# Reshaping a nanobody against a Rieske protein

The target is a Rieske (2Fe-2S) protein from the Bacteroidota/Chlorobiota group, possibly just one domain of it. Rieske proteins use an iron-sulfur cluster to transfer electrons.

Target sequence: MMNEATQKLCKVTELHESEGKRFIVNGEDIAVFKVGEKIHAIGNICPHQHAAAIYTGFIEDGHVYCPIHGWRFDLETGQKDSGNRGLKIYPVEIKNGHVWVTVENEEPHWKW

Starting nanobody: EVQLVESGGGLVQAGGSLRLSCVASGINLSKYMMAWYRQPPGNERDWVATIIREFTYYADSVKGRFTVSRDNAKNTLYLQMNSLEPEDTATYYCWDARGKIWGQGTLVTVSS

Both chains are numbered sequentially, without an antibody numbering scheme. The target's site includes Y55 and T56 on a helix, F58, E60 and Y65 on strands, a loop running through P67, I68 and H69, and E19 on another loop.

All structures and effects here are computer predictions, and real binding may differ. Each variant is compared with the parent sequence, the best design up to that point.

## Y32T

What happens when the binder's Y32, a CDR1 residue with no steady target contact, becomes threonine? Predicted affinity rises, and Y32T enters the parent sequence.

T32 only grazes target F58, while binder I52 loses its packing on target T56 and binder R53 its salt bridge to target E19. These contacts do not explain the gain.

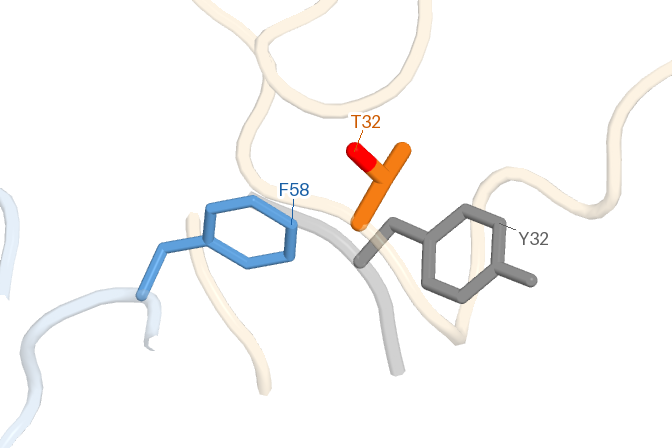
Y32T beside target F58, with the old side chain in gray, the new one in orange and target residues in blue. Each close-up shows one of several predicted models, with close polar atoms joined by dashes; the text goes by what most predictions agree on, which may be fewer bonds.

## I52T and R98W

Binder I52 in CDR2 rests on target G57 and F58, and R98 in CDR3 also lies against F58. How do threonine and tryptophan fare in their places? Together they are expected to hurt badly, so the parent sequence stands.

No reliable binding pose emerges. A polar hydroxyl may suit the aromatic F58 poorly, or tryptophan may crowd it.

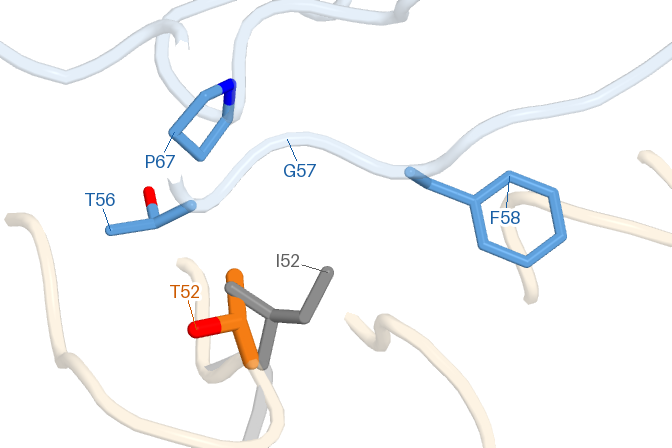
I52T overlaid on the parent's pose, with target T56, G57, F58 and P67.

## F55V and A97K

The binder's F55 in CDR2 covers target Y55 and T56, while A97 in CDR3 sits against target F58. What do valine and lysine do here? Predicted affinity falls sharply, and neither is kept.

The complex has no dependable arrangement. Valine offers less surface than a phenyl ring, and lysine puts a long, charged chain where a methyl group sat. Either could be responsible.

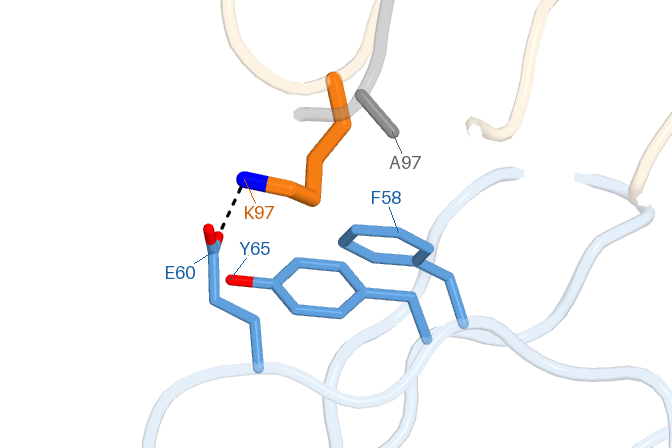
A97K with target F58, E60 and Y65.

## I52T and R53F

Binder I52 contacts target G57 and F58, and its CDR2 neighbor R53 brushes target E19, Y55, T56 and G57. What follows from pairing I52T with R53F? A large loss of predicted affinity rules the pair out.

The binding geometry is uncertain. I52T is common to two poor variants, but its effect cannot be separated from those of its partners.

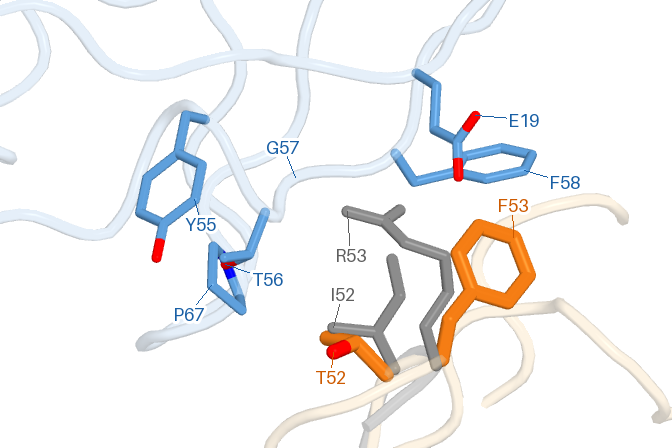
I52T and R53F among target E19, Y55, T56, G57, F58 and P67.

## Y57W and K100Q

In CDR2, binder Y57 lies against target A53, P67 and I68 and hydrogen bonds to target T56. In CDR3, K100 forms a salt bridge with target E60. How do tryptophan and glutamine compare? The pair is expected to help, and both join the parent sequence.

W57 keeps the tyrosine's contacts and adds packing on target T56. Q100 trades the salt bridge for a hydrogen bond to target Y65, and binder I52 slips off target G57. The larger indole may cover this mostly nonpolar patch better while still offering a hydrogen bond donor, though Q100 could equally contribute.

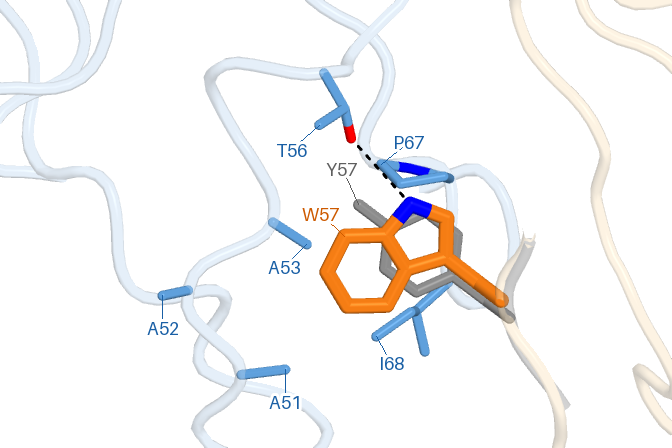
Y57W with target A51, A52, A53, T56, P67 and I68.

## T50Y and F55N

Binder T50 in CDR2 touches target P67 and hydrogen bonds to its backbone, while binder F55 rests on target Y55 and T56. What if they become tyrosine and asparagine? Predicted affinity drops steeply, and the parent sequence is unchanged.

No pose can be trusted. Tyrosine may be too long to reproduce threonine's hydrogen bond, and asparagine gives up a broad hydrophobic face.

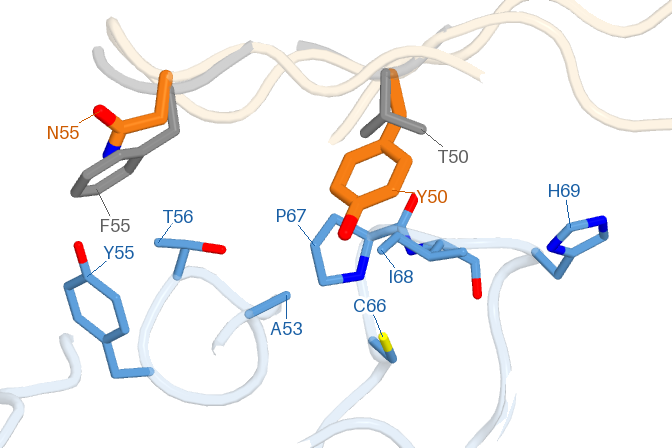
T50Y and F55N overlaid on the parent's pose, with target A53, Y55, T56, C66, P67, I68 and H69.

## T32P and F55L

The binder's T32 skims target F58, and its F55 leans on target Y55 and T56. Where do proline and leucine lead? They are expected to do substantial harm and are discarded.

The nanobody finds no clear placement. Proline could distort CDR1, while leucine, although hydrophobic, lacks a flat ring to set against the target's helix.

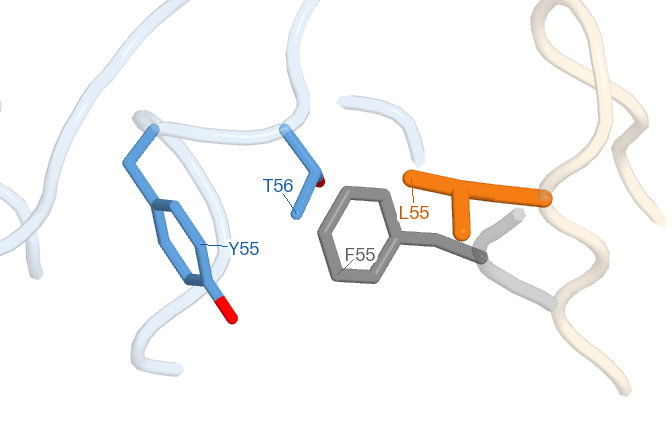
F55L beside target Y55 and T56.

## T32K and I52A

Binder T32 lightly touches target F58, and I52 now sits against target T56 and F58. What is the effect of lysine and alanine at these positions? Predicted affinity falls a long way, so neither carries forward.

K32 makes no lasting contact, and A52 only grazes target T56, no longer reaching F58. Lost hydrophobic packing is a plausible cause, though the lysine may share the blame.

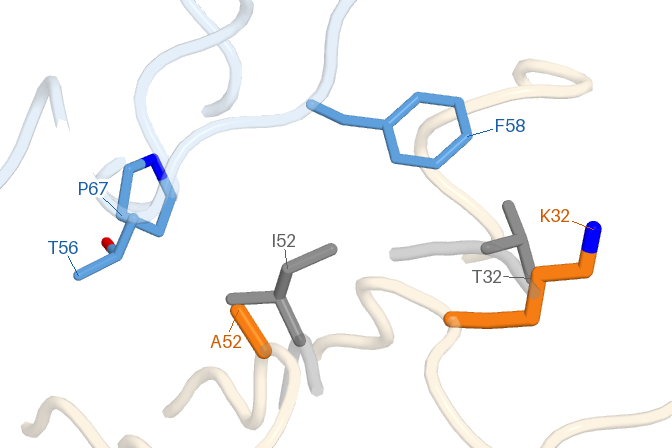
I52A and T32K with target T56, F58 and P67.

## T32D and R53F

Binder T32 sits at the edge of target F58, and R53 lies along target E19. How does the interface respond to aspartate and phenylalanine? The combination is expected to hurt greatly and is set aside.

No convincing pose appears. Phenylalanine removes a positive charge beside an acidic target residue, which may matter, but the added aspartate clouds the comparison.

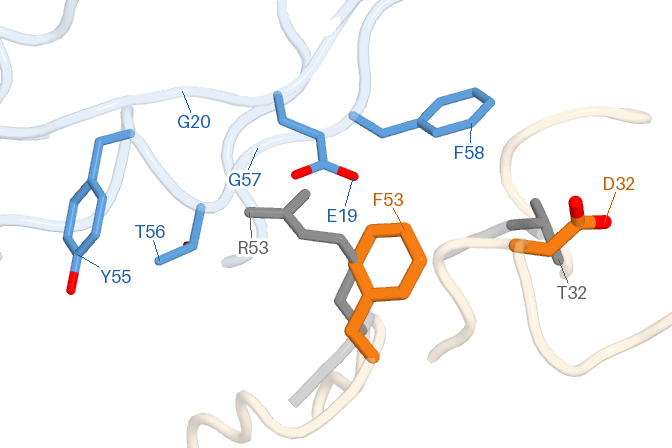
R53F and T32D overlaid on the parent's pose, with target E19, G20, Y55, T56, G57 and F58.

## R53K

What happens if binder R53, resting against target E19, changes to lysine and nothing else is altered? Predicted affinity plunges, and the arginine stays.

K53 hardly reaches E19, although binder I52 regains contact with target G57. Since the charge is conserved, the position probably depends on arginine's reach or its flat guanidinium group.

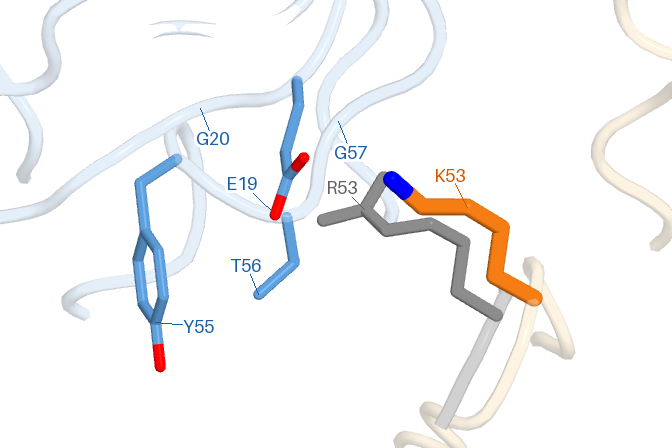
R53K with target E19, G20, Y55, T56 and G57.

## R53G and F55M

The binder's R53 meets target E19, and its F55 meets target Y55 and T56. What comes of glycine and methionine here? A severe fall in predicted affinity leaves the parent sequence in place.

The pose is unresolved. Glycine removes the side chain facing E19 and may loosen CDR2, while flexible methionine may be a poor substitute for a rigid ring.

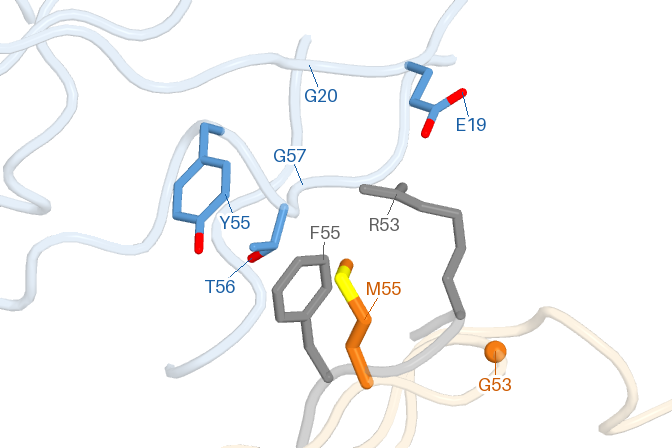
R53G and F55M with target E19, G20, Y55, T56 and G57.

## F55L and R98K

Binder F55 covers target Y55 and T56, while R98 lies on target F58 and now forms a salt bridge with target E60. How do leucine and lysine perform? They are expected to hurt considerably, and both are dropped.

There is no reliable complex to inspect. Lysine keeps the charge but may lie less well against F58. F55L also appears in an earlier poor variant, so R98K need not be the cause.

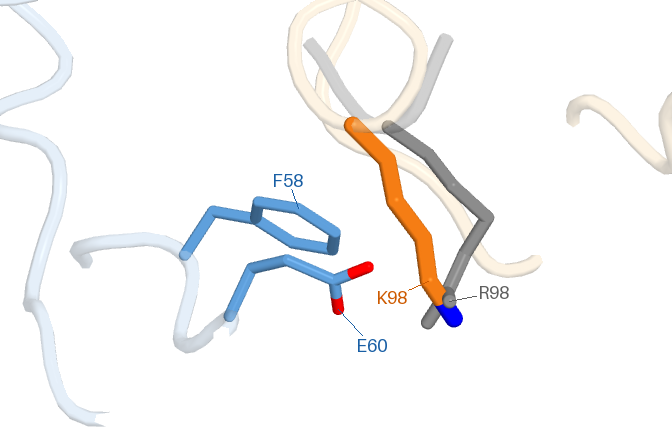
R98K overlaid on the parent's pose, with target F58 and E60.

## T50V

Binder T50 both touches target P67 and hydrogen bonds to its backbone. What does valine do in its place? Predicted affinity falls dramatically, so threonine remains.

The variant has no well-defined pose. Valine is nearly the same shape as threonine, with a methyl replacing the hydroxyl, which points to the backbone hydrogen bond as an important anchor.

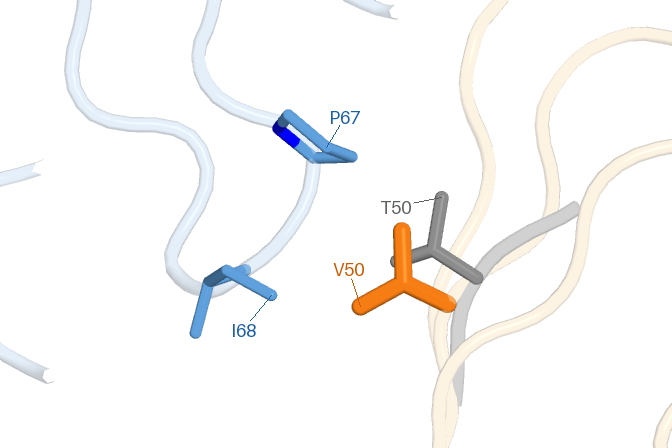
T50V beside target P67 and I68.

## M33G

In CDR1, binder M33 nestles against target F58, C66 and P67. What is the result of changing it to glycine? This substitution is expected to hurt a great deal and is not retained.

No trustworthy pose remains. Removing methionine probably leaves a gap in the hydrophobic center of the interface, and glycine may also make the backbone more mobile.

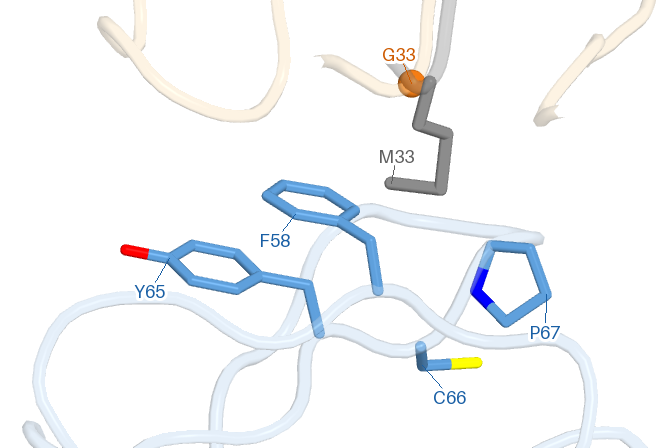
M33G with target F58, Y65, C66 and P67.

## T32Y and W57Y

Binder T32 grazes target F58. W57 covers target A53, T56, P67 and I68 and hydrogen bonds to that threonine. What if both return to tyrosine? Predicted affinity falls, and the parent sequence keeps T32 and W57.

Y32 now rests on F58. Y57 keeps the hydrogen bond but loses packing on target T56. Elsewhere, binder I52 picks up target G57, and binder F55 loses target Y55. Thinner coverage of the helix may explain the decline, though the two reversions cannot be separated.

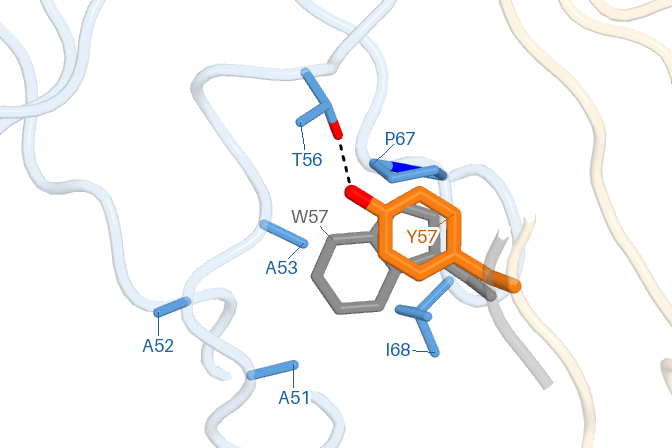
W57Y with target A51, A52, A53, T56, P67 and I68.

## N28I and I52V

Binder N28 in CDR1 has no steady target contact, while I52 sits against target T56 and F58. How do isoleucine and valine fare? They are expected to help, and both enter the parent sequence.

I28 makes no lasting contact either. V52 keeps F58 but releases target T56, and binder R53 gains a hydrogen bond to the backbone of target G57. Valine may let CDR2 settle differently while remaining more hydrophobic than threonine and larger than alanine. An indirect effect of N28I is also possible.

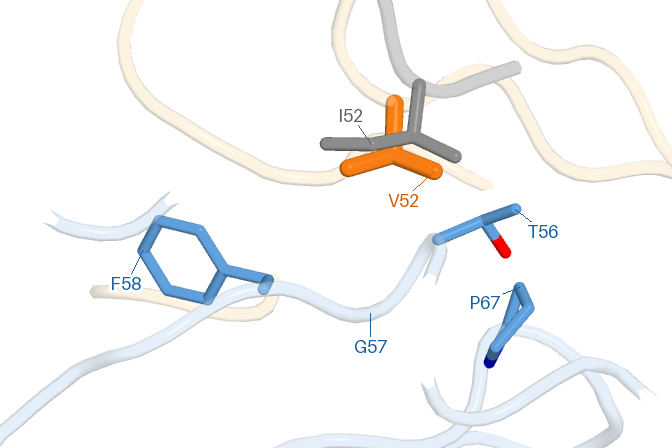
I52V with target T56, G57, F58 and P67.

## L29I and T56I

Neither the binder's L29 in CDR1 nor its T56 in CDR2 contacts the target consistently. What does isoleucine at both positions do? Predicted affinity is essentially unchanged, and the parent sequence is retained.

The new side chains also lack steady contacts, which probably explains the indifference.

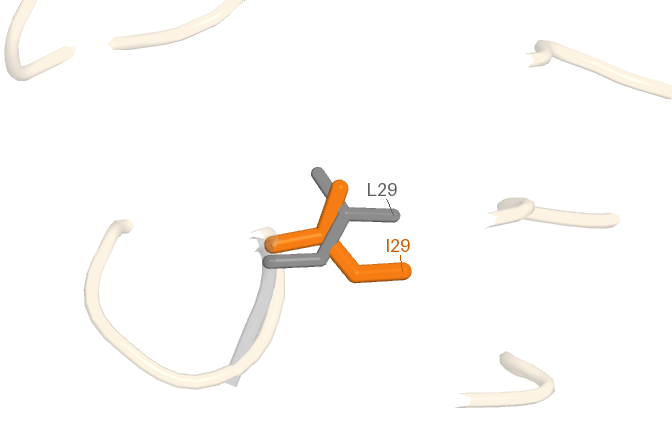
L29I, with no target residue close enough to be drawn.

## The resulting design

The best design carries N28I, Y32T, I52V, Y57W and K100Q. Its predicted affinity is far above that of the starting nanobody, although the modelled interface is only moderately certain.

Final nanobody: EVQLVESGGGLVQAGGSLRLSCVASGIILSKTMMAWYRQPPGNERDWVATIVREFTWYADSVKGRFTVSRDNAKNTLYLQMNSLEPEDTATYYCWDARGQIWGQGTLVTVSS

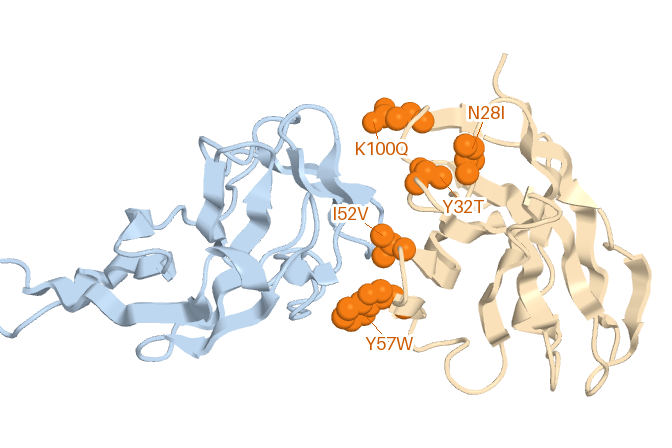
The final complex, with the target in pale blue, the binder in pale orange and side chains that differ from the start as orange spheres.

## What this target wants from a binder

The predictions favor close, largely hydrophobic packing around target F58 and P67. Binder M33 spans both, while T32, V52, A97 and R98 surround F58, with R98 also pairing with target E60. Along the target's loop, binder framework residues W47 and Y37 meet H69, and W95 in CDR3 meets G70, though none of these three is varied here.

In the binder's CDR2, the favored side chains are a small hydrogen bond donor at 50 for the target's P67 backbone, a branched aliphatic at 52, and arginine at 53 for target E19 and the G57 backbone. Aromatics suit the target's helix, with phenylalanine at binder position 55 and tryptophan at 57, though the evidence for both comes from paired substitutions.

The clearest things to avoid are removing the M33 side chain, losing the T50 hydroxyl and swapping R53 for lysine, since each alone sharply lowers predicted affinity. Nonaromatic residues at binder position 55, and threonine or alanine at 52, also look risky. At this interface, the predictions favor matching a side chain's shape and hydrogen bonding together, because similar size or charge alone can fall well short.